Biochemist: How do you grip a site that mixes water-loving glutamines with greasy leucine and phenylalanine? That is the problem on this Pseudomonas stress-response A/B barrel domain-containing protein.

Target: MSVHSVIIVWLKEPTNEEHIARLTRACESLRDIPGVREVRFGPRAELDRVSPADDTFDFGTIVTFDSLQAARDYGPHPIHQQAAQVNLQLVERFHSFYFET

Starting 70-residue minibinder: SNDDSPEIRALMADKLKYLEKNAENEDYPEEDRAEMKRLIALLKEHGDEMTSDEKVAVFDALFEIVQANQ

A model of the two together, with the target as the first chain:
């Protein structure tokens, strides 16, 4: 069983390249957290067609954990806390979901 | 001010819990613990009167103290 954290992000300044670089480095740091198997992230994909998919967000992140306990331990972990501080600086709003596979 | 989204308000609350624990860490100098407690109290007592940018600046100051004590 794997657990996945999905975060969909609306940025305060979506065209600010330095902000994107800081967000990227924060996401990369999550790979150092015990029990994190994989971290993927990036800008909204542009489908260039009519679609029911939301096209208003700016950036997405998926973190995959080895277990439910690893996902539970992730939130309070100091690396995650430091990375999440970058969210306060850069993010207007977000949606966060956890699901199993 | 309450112009923060609900999820940003929840993130701030989560950050406060983490920072409150660090403000009681006896490995930190007494001066650092006292400054953290002062800033945490500012957020708790006056946060509703502060703009989002003002609150973020206070969180930044708190996390700088934590980083200095890593």
């Amino acid at each position: 069983m794997s657990v996945h954290s999905v975060i969909i992000v609306w940025l305060k300044e979506p065209t600010n390249e330095e902000h994107i670089a800081r967000l990227t480095r924060a996401c990369e740091s999550l790979r150092d957290i015990p029990g994190v198997r994989e971290v993927r992230f990036g800008p909204r994909a542009e489908l260039d067609r009519v679609s029911p998919a939301d096209d208003t967000f700016d950036f997405g992140t998926i973190v995959t954990f080895d277990s439910l306990q690893a996902a539970r331990d992730y939130g309070p972990h100091p690396i995650h806390q430091q990375a999440a501080q970058v969210n306060l600086q850069l993010v207007e709003r977000f949606h966060s979901f956890y699901f199993e596979t | 001010s309450n112009d923060d989204s609900p999820e940003i308000r929840a993130l701030m609350a989560d950050k406060l819990k983490y920072l409150e624990k660090n403000a009681e860490n006896e490995d930190y100098p007494e001066e650092d613990r006292a400054e953290m407690k002062r800033l945490i109290a500012l957020l708790k007592e006056h946060g509703d009167e502060m703009t989002s940018d003002e609150k973020v600046a206070v969180f930044d100051a708190l996390f700088e103290i934590v980083q200095a004590n890593q």

Structural biologist: The binder lays its first and third helices against a target helix and strand. Every structure and binding outcome here is a computer prediction, not a measurement. Each round is compared with the reference, the best design so far.

Biochemist: Take I8L+S52D. Binder Ile8 rests on target Phe94, and Ser52 grazes target Lys12. Does this strengthen or weaken association?

Structural biologist: It weakens it greatly in the prediction, leaving no reliable pose. Leucine branches differently and may fit poorly, but either mutation could be responsible.

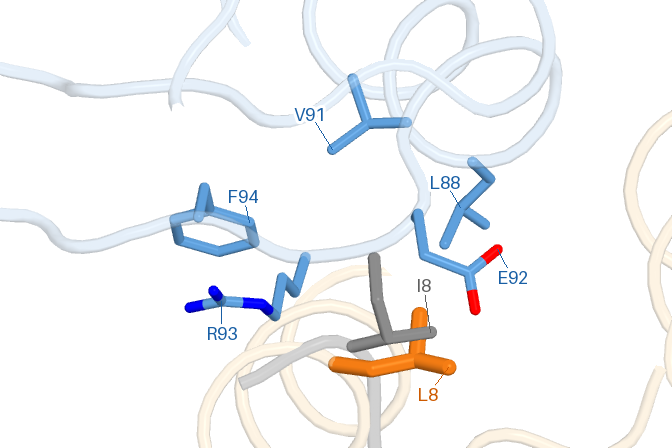
I8L overlaid on the earlier pose near Leu88 and Phe94, with the old side chain gray, the new orange and target residues blue. The close-ups each come from a single predicted structure, whose polar contacts are dashed; a bond that most other predictions lack is treated as absent in the text.

Biochemist: What does I8V+F59Y do to affinity? Alongside Ile8, it changes binder Phe59, which lies against target Leu88.

Structural biologist: Predicted affinity falls steeply, and the docking becomes uncertain. Valine removes a carbon and tyrosine brings a hydroxyl to a greasy contact; either might hurt.

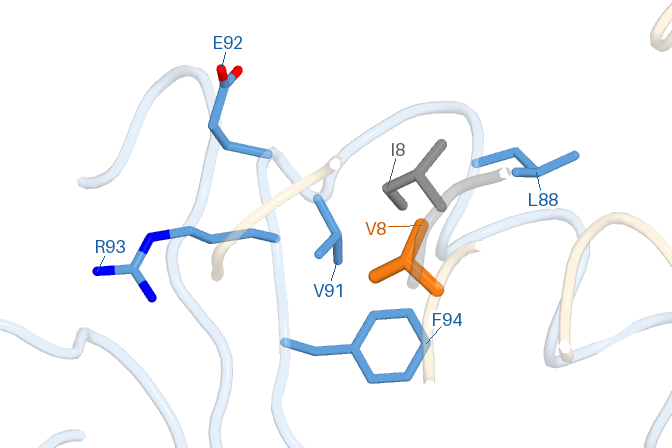
I8V overlaid on the earlier pose near target Val91 and Phe94.

Biochemist: Binder Gln67 only brushes target Gln82. Would Q67H bind better or worse?

Structural biologist: About the same, computationally, so the reference stays. Histidine also only brushes Gln82, suggesting little is at stake, although binder Asp14 loses its hydrogen bond to target Gln81.

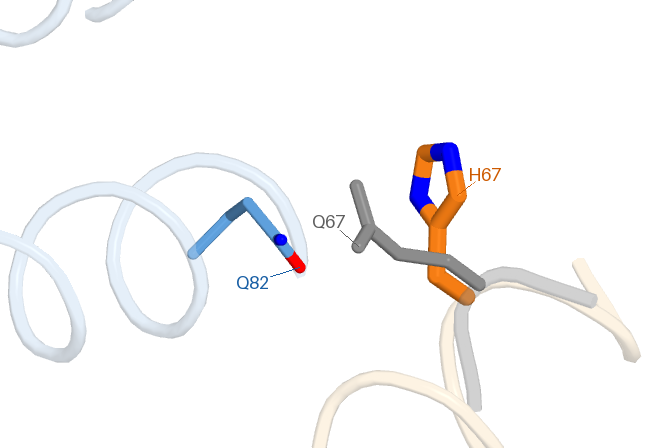
Q67H beside target Gln82.

Biochemist: Does Y18S+F59M help or harm? Binder Tyr18 leans on target Gln81, and Phe59 on Leu88.

Structural biologist: It harms predicted binding badly, with no dependable pose. Two aromatic rings disappear together, probably taking useful contact surface with them.

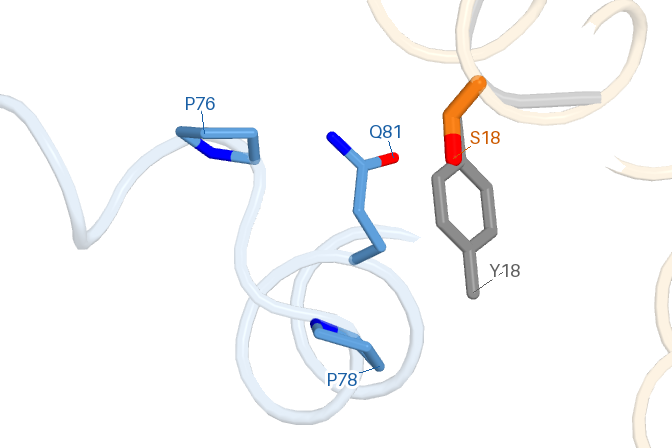
Y18S overlaid on the earlier pose near target Pro76, Pro78 and Gln81.

Biochemist: M12Y+Y18A changes Tyr18 again, plus binder Met12, which touches target Leu88. Stronger or weaker?

Structural biologist: Much weaker in the model, which cannot place the binder with confidence. Alanine may leave a gap, or a rigid tyrosine may crowd the space that flexible methionine fills.

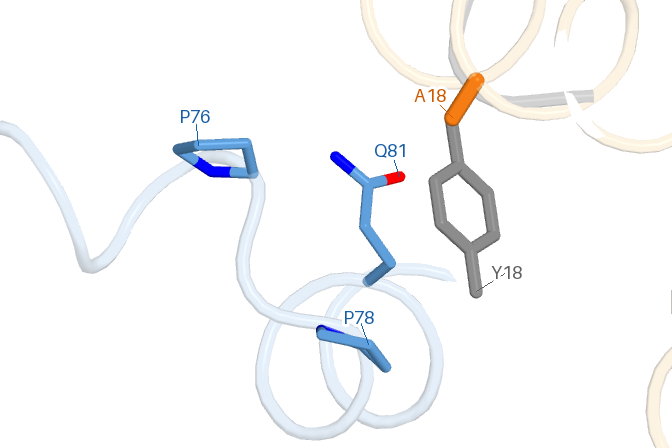
Y18A overlaid on the earlier pose near target Pro76, Pro78 and Gln81.

Biochemist: Binder Leu11 touches both Leu88 and Phe94 on the target, and Met12 shares Leu88. What does L11A+M12I do to affinity?

Structural biologist: It lowers expected affinity sharply, and no convincing pose emerges. Both mutations shorten the reach toward Leu88, plausibly loosening the hydrophobic cluster.

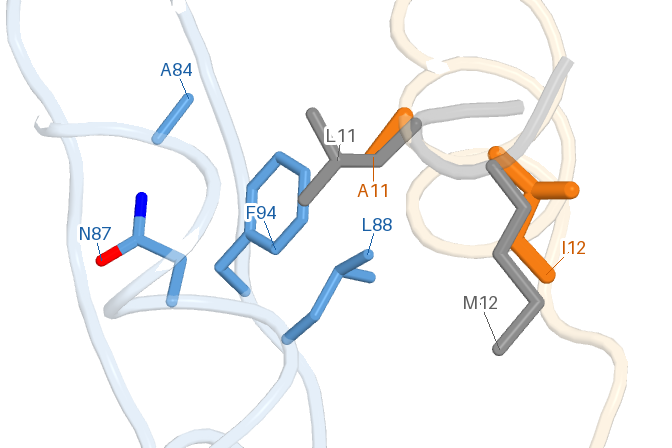
L11A+M12I overlaid on the earlier pose near target Leu88 and Phe94.

Biochemist: Would you order L11T+D14V? It alters that same binder leucine and Asp14, which hydrogen-bonds to target Gln81.

Structural biologist: No, predicted binding is far worse, and the pose is unresolved. Threonine is small and polar for a greasy patch, and valine cannot make the side-chain hydrogen bond. Both are also poor helix formers.

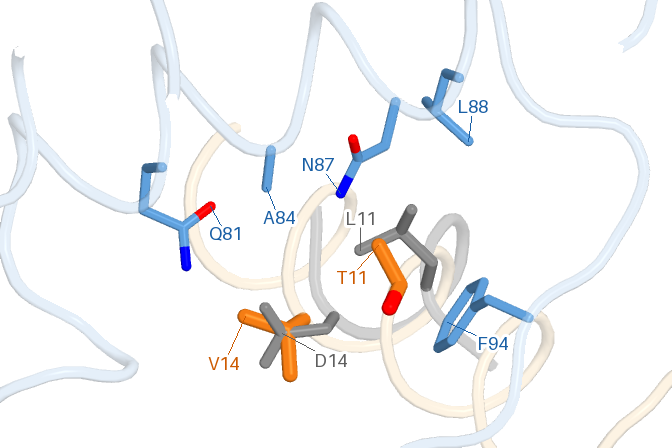
L11T+D14V overlaid on the earlier pose near target Gln81, Leu88 and Phe94.

Biochemist: Binder Lys15 touches target Ala84 and bonds to Gln81's side chain and backbone. Binder Phe63 covers Gln81, Gln82 and Gln85. Does K15Q+F63Y help or harm?

Structural biologist: It helps, by prediction, and becomes the reference. Gln15 keeps the Ala84 contact and hydrogen-bonds to its backbone. Tyr63 still covers the glutamines and adds a bond to Gln81. Neutral polar groups seem to suit this amide-rich surface, though the credit is shared.

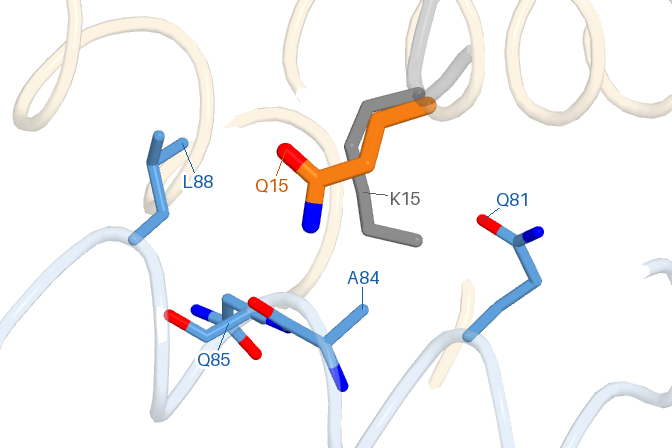
K15Q near target Gln81, Ala84, Gln85 and Leu88.

Biochemist: Does L11V alone, at the contact with target Leu88 and Phe94, strengthen or weaken association?

Structural biologist: The model says it weakens it. Val11 still touches both, but binder Tyr63 loses its hold on Gln81. A shorter side chain may shift how the binder sits, so leucine stays.

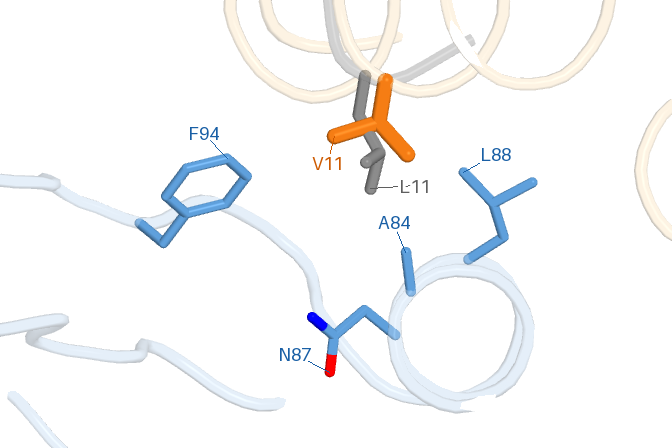
L11V near target Leu88 and Phe94.

Biochemist: Binder Glu7 touches target Arg93 and Phe94 and bonds to Phe94's backbone. Gln67 now touches and hydrogen-bonds to Gln82. What does E7H+Q67E do to affinity?

Structural biologist: Computed affinity drops a long way. His7 keeps Phe94 but loses Arg93, while Glu67 scarcely reaches Gln82, and Tyr63 loses that glutamine too. Either end of the interface could account for it.

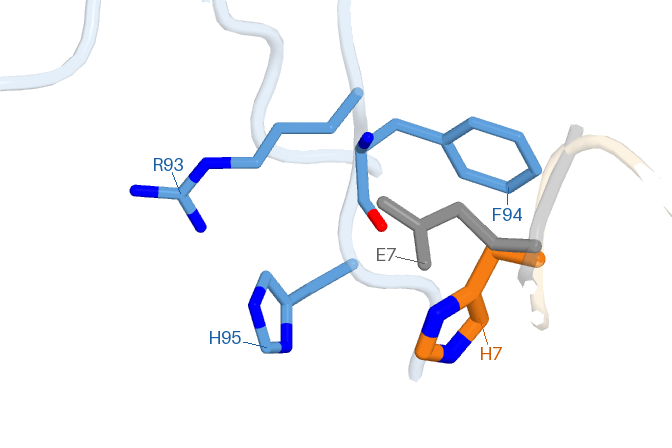
E7H beside target Arg93, Phe94 and His95.

Biochemist: D4E+E7S changes Glu7 again, along with binder Asp4, a loop residue without steady target contact. Better or worse?

Structural biologist: Better in the prediction, making it the reference. Glu4 stays unengaged. Ser7 keeps the contact and backbone bond with Phe94, and binder Ser5 now touches Arg93, although Tyr63's hydrogen bond goes. A smaller residue may let the binder settle against the strand, but serine's share is not isolated.

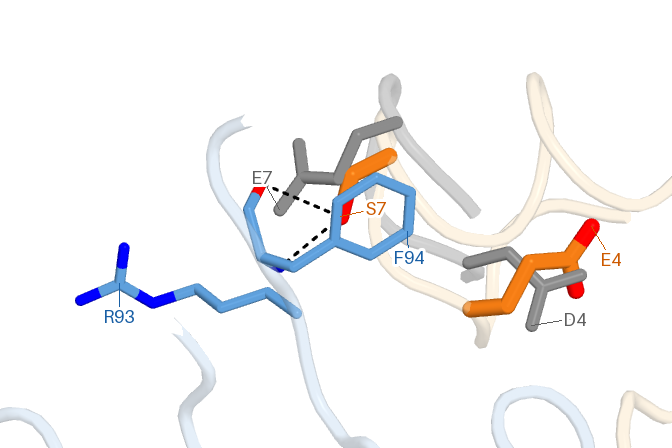
D4E+E7S, with target Arg93 and Phe94.

Biochemist: Binder Val66 just skims target Gln82. Does V66T help or harm?

Structural biologist: It helps predicted binding and is carried forward. Thr66 has no steady target contact. Elsewhere, binder Tyr18 gains target Gly75 and Pro76, while Asp14 and Gln15 lose hydrogen bonds. The contacts offer no clear explanation.

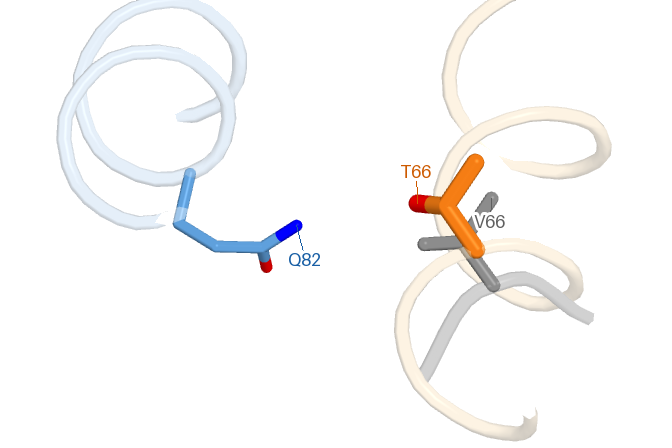
V66T near target Gln82.

Biochemist: Binder Ile8 now sits on target Val91 and Phe94, and Leu19 grazes Gln81. Does I8V+L19F strengthen or weaken association?

Structural biologist: It is predicted to weaken it. Val8 only skims its neighbors, Phe19 hardly reaches Gln85, and Tyr18 leaves Gly75 and Pro76. Valine may be too short, though Phe19 could contribute.

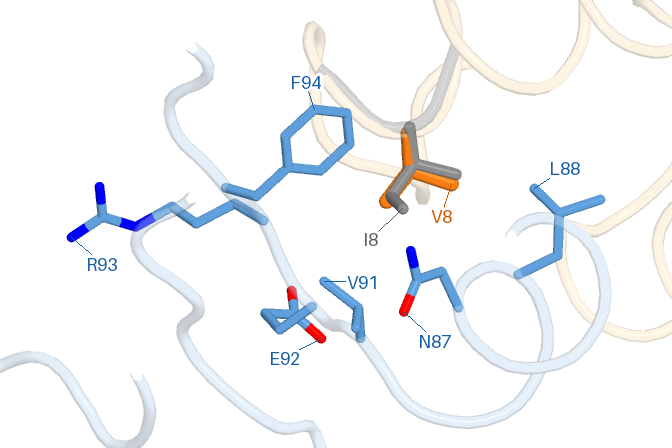
I8V near target Leu88, Val91 and Phe94.

Biochemist: Binder Tyr63 lies across target Gln81 and Gln85. What does Y63D do to affinity?

Structural biologist: It lowers it in the model. Asp63 reaches only Gln85, and binder Gln67 loses its hydrogen bond to that residue. A short, charged group apparently cannot replace a broad ring over these amides.

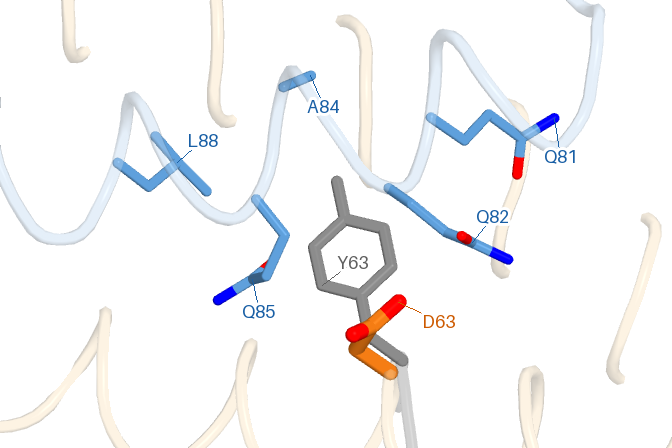
Y63D among target Gln81, Gln82 and Gln85.

Biochemist: Would I8K+Q15N bind better or worse? Binder Ile8 contacts target Val91 and Phe94, and Gln15 contacts Ala84.

Structural biologist: Far worse, as computed. Lys8 bonds to the backbones of Leu88 and Val91, but gives up Phe94 and approaches the like charge of target Lys12. The shorter Asn15 makes only glancing contacts. The new bonds seem not to repay the repulsion and lost packing.

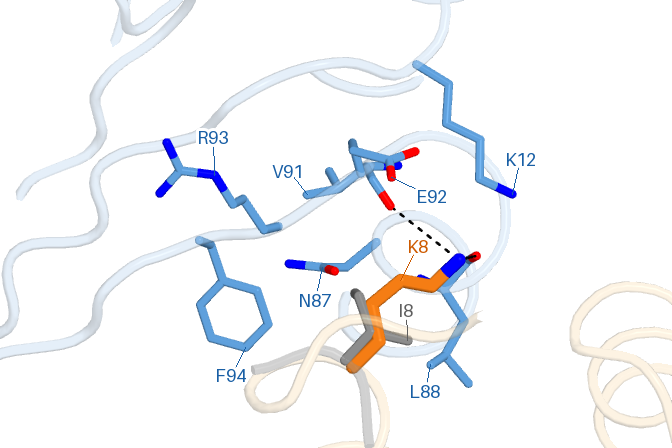
I8K near target Lys12, Leu88, Val91 and Phe94.

Biochemist: Binder Asn22 hydrogen-bonds to target Gln81, and Asp60 to Gln85 and Gln89. Does N22Q+D60Y help or harm?

Structural biologist: It harms predicted binding severely. Gln22 makes no lasting contact, and Tyr60 merely rests on Gln89. Both positions lose their hydrogen bonds, suggesting that short polar side chains fit this spacing.

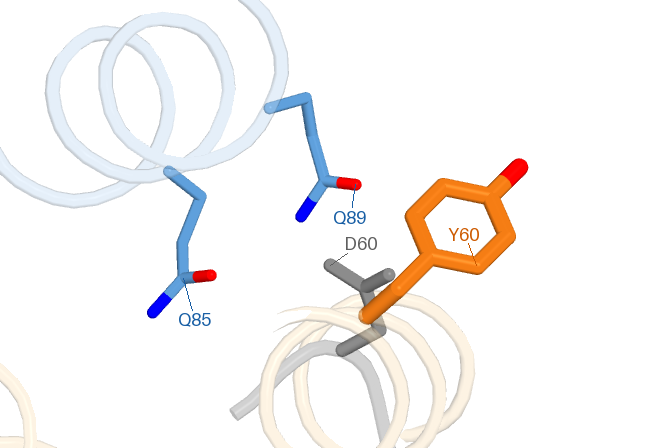
D60Y beside target Gln85 and Gln89.

Biochemist: Binder Ser7 touches target Phe94 and bonds to its backbone, beside Ile8 on Val91 and Phe94. Is S7E+I8M stronger or weaker?

Structural biologist: Much weaker, by prediction. Glu7 touches Phe94 without the bond, while Met8 keeps both partners and adds Leu88. Glutamate makes that bond in the starting design, so methionine may be displacing it.

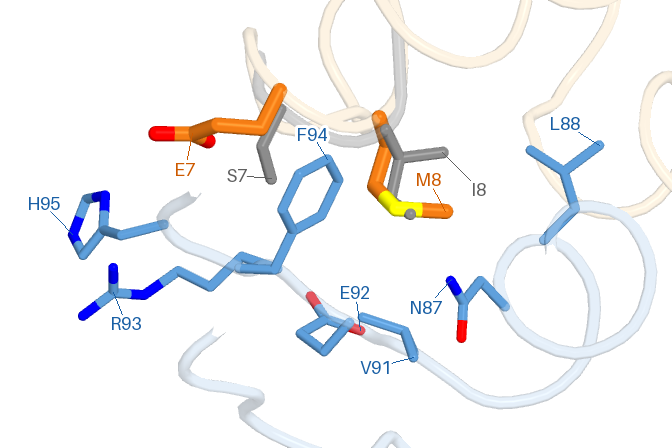
S7E+I8M near target Leu88, Val91 and Phe94.

Biochemist: Binder Tyr18 rests on target Gly75 and Pro76. What does Y18F do to affinity?

Structural biologist: Nothing meaningful; predicted affinity holds steady, and the reference stays. Phe18 keeps both contacts, so the ring appears to matter more than the hydroxyl.

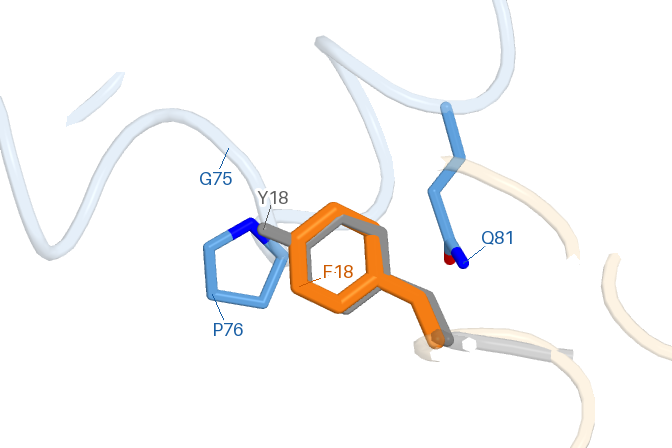
Y18F near target Gly75, Pro76 and Gln81.

Biochemist: Which design is best overall?

Structural biologist: The one carrying D4E+E7S+K15Q+F63Y+V66T. It is predicted to bind far better than the start, with a confidently modelled interface.

Its sequence: SNDESPSIRALMADQLKYLEKNAENEDYPEEDRAEMKRLIALLKEHGDEMTSDEKVAVFDALYEITQANQ

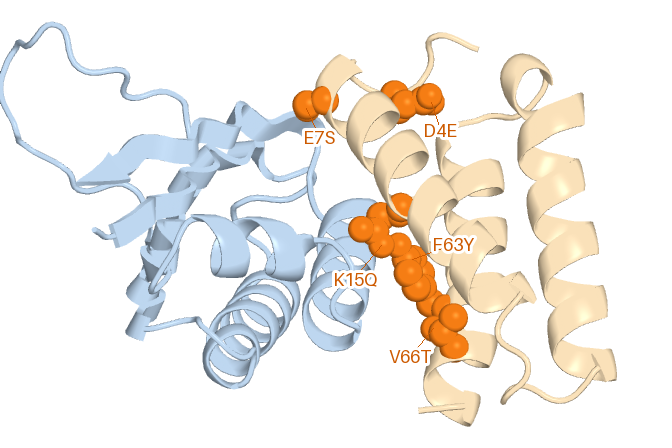
The final complex, with the target pale blue, the binder pale orange and side chains that differ from the start as orange spheres.

Biochemist: So what does this target want from a binder?

Structural biologist: The predictions favor a close-fitting hydrophobic center, with binder Ile8, Leu11, Met12, Val56 and Phe59 gathered around target Leu88, Val91 and Phe94. Beside it, binder Ser5 and Ser7 bond to the strand's backbone.

Along the target helix, they favor an aromatic ring at binder position 18 against Gly75 and Pro76, Gln15 against Ala84, and Tyr63 over the glutamines, with Asn22, Asp60 and Gln67 supplying hydrogen bonds. Thr66 is favored for unclear reasons.

They argue against shortening Leu11 or trading Tyr63 for a small acid. Less certainly, since these mutations come in pairs, they disfavor replacing Ile8, especially with a positive charge near target Lys12, removing the ring at 18, or enlarging Asn22 and Asp60.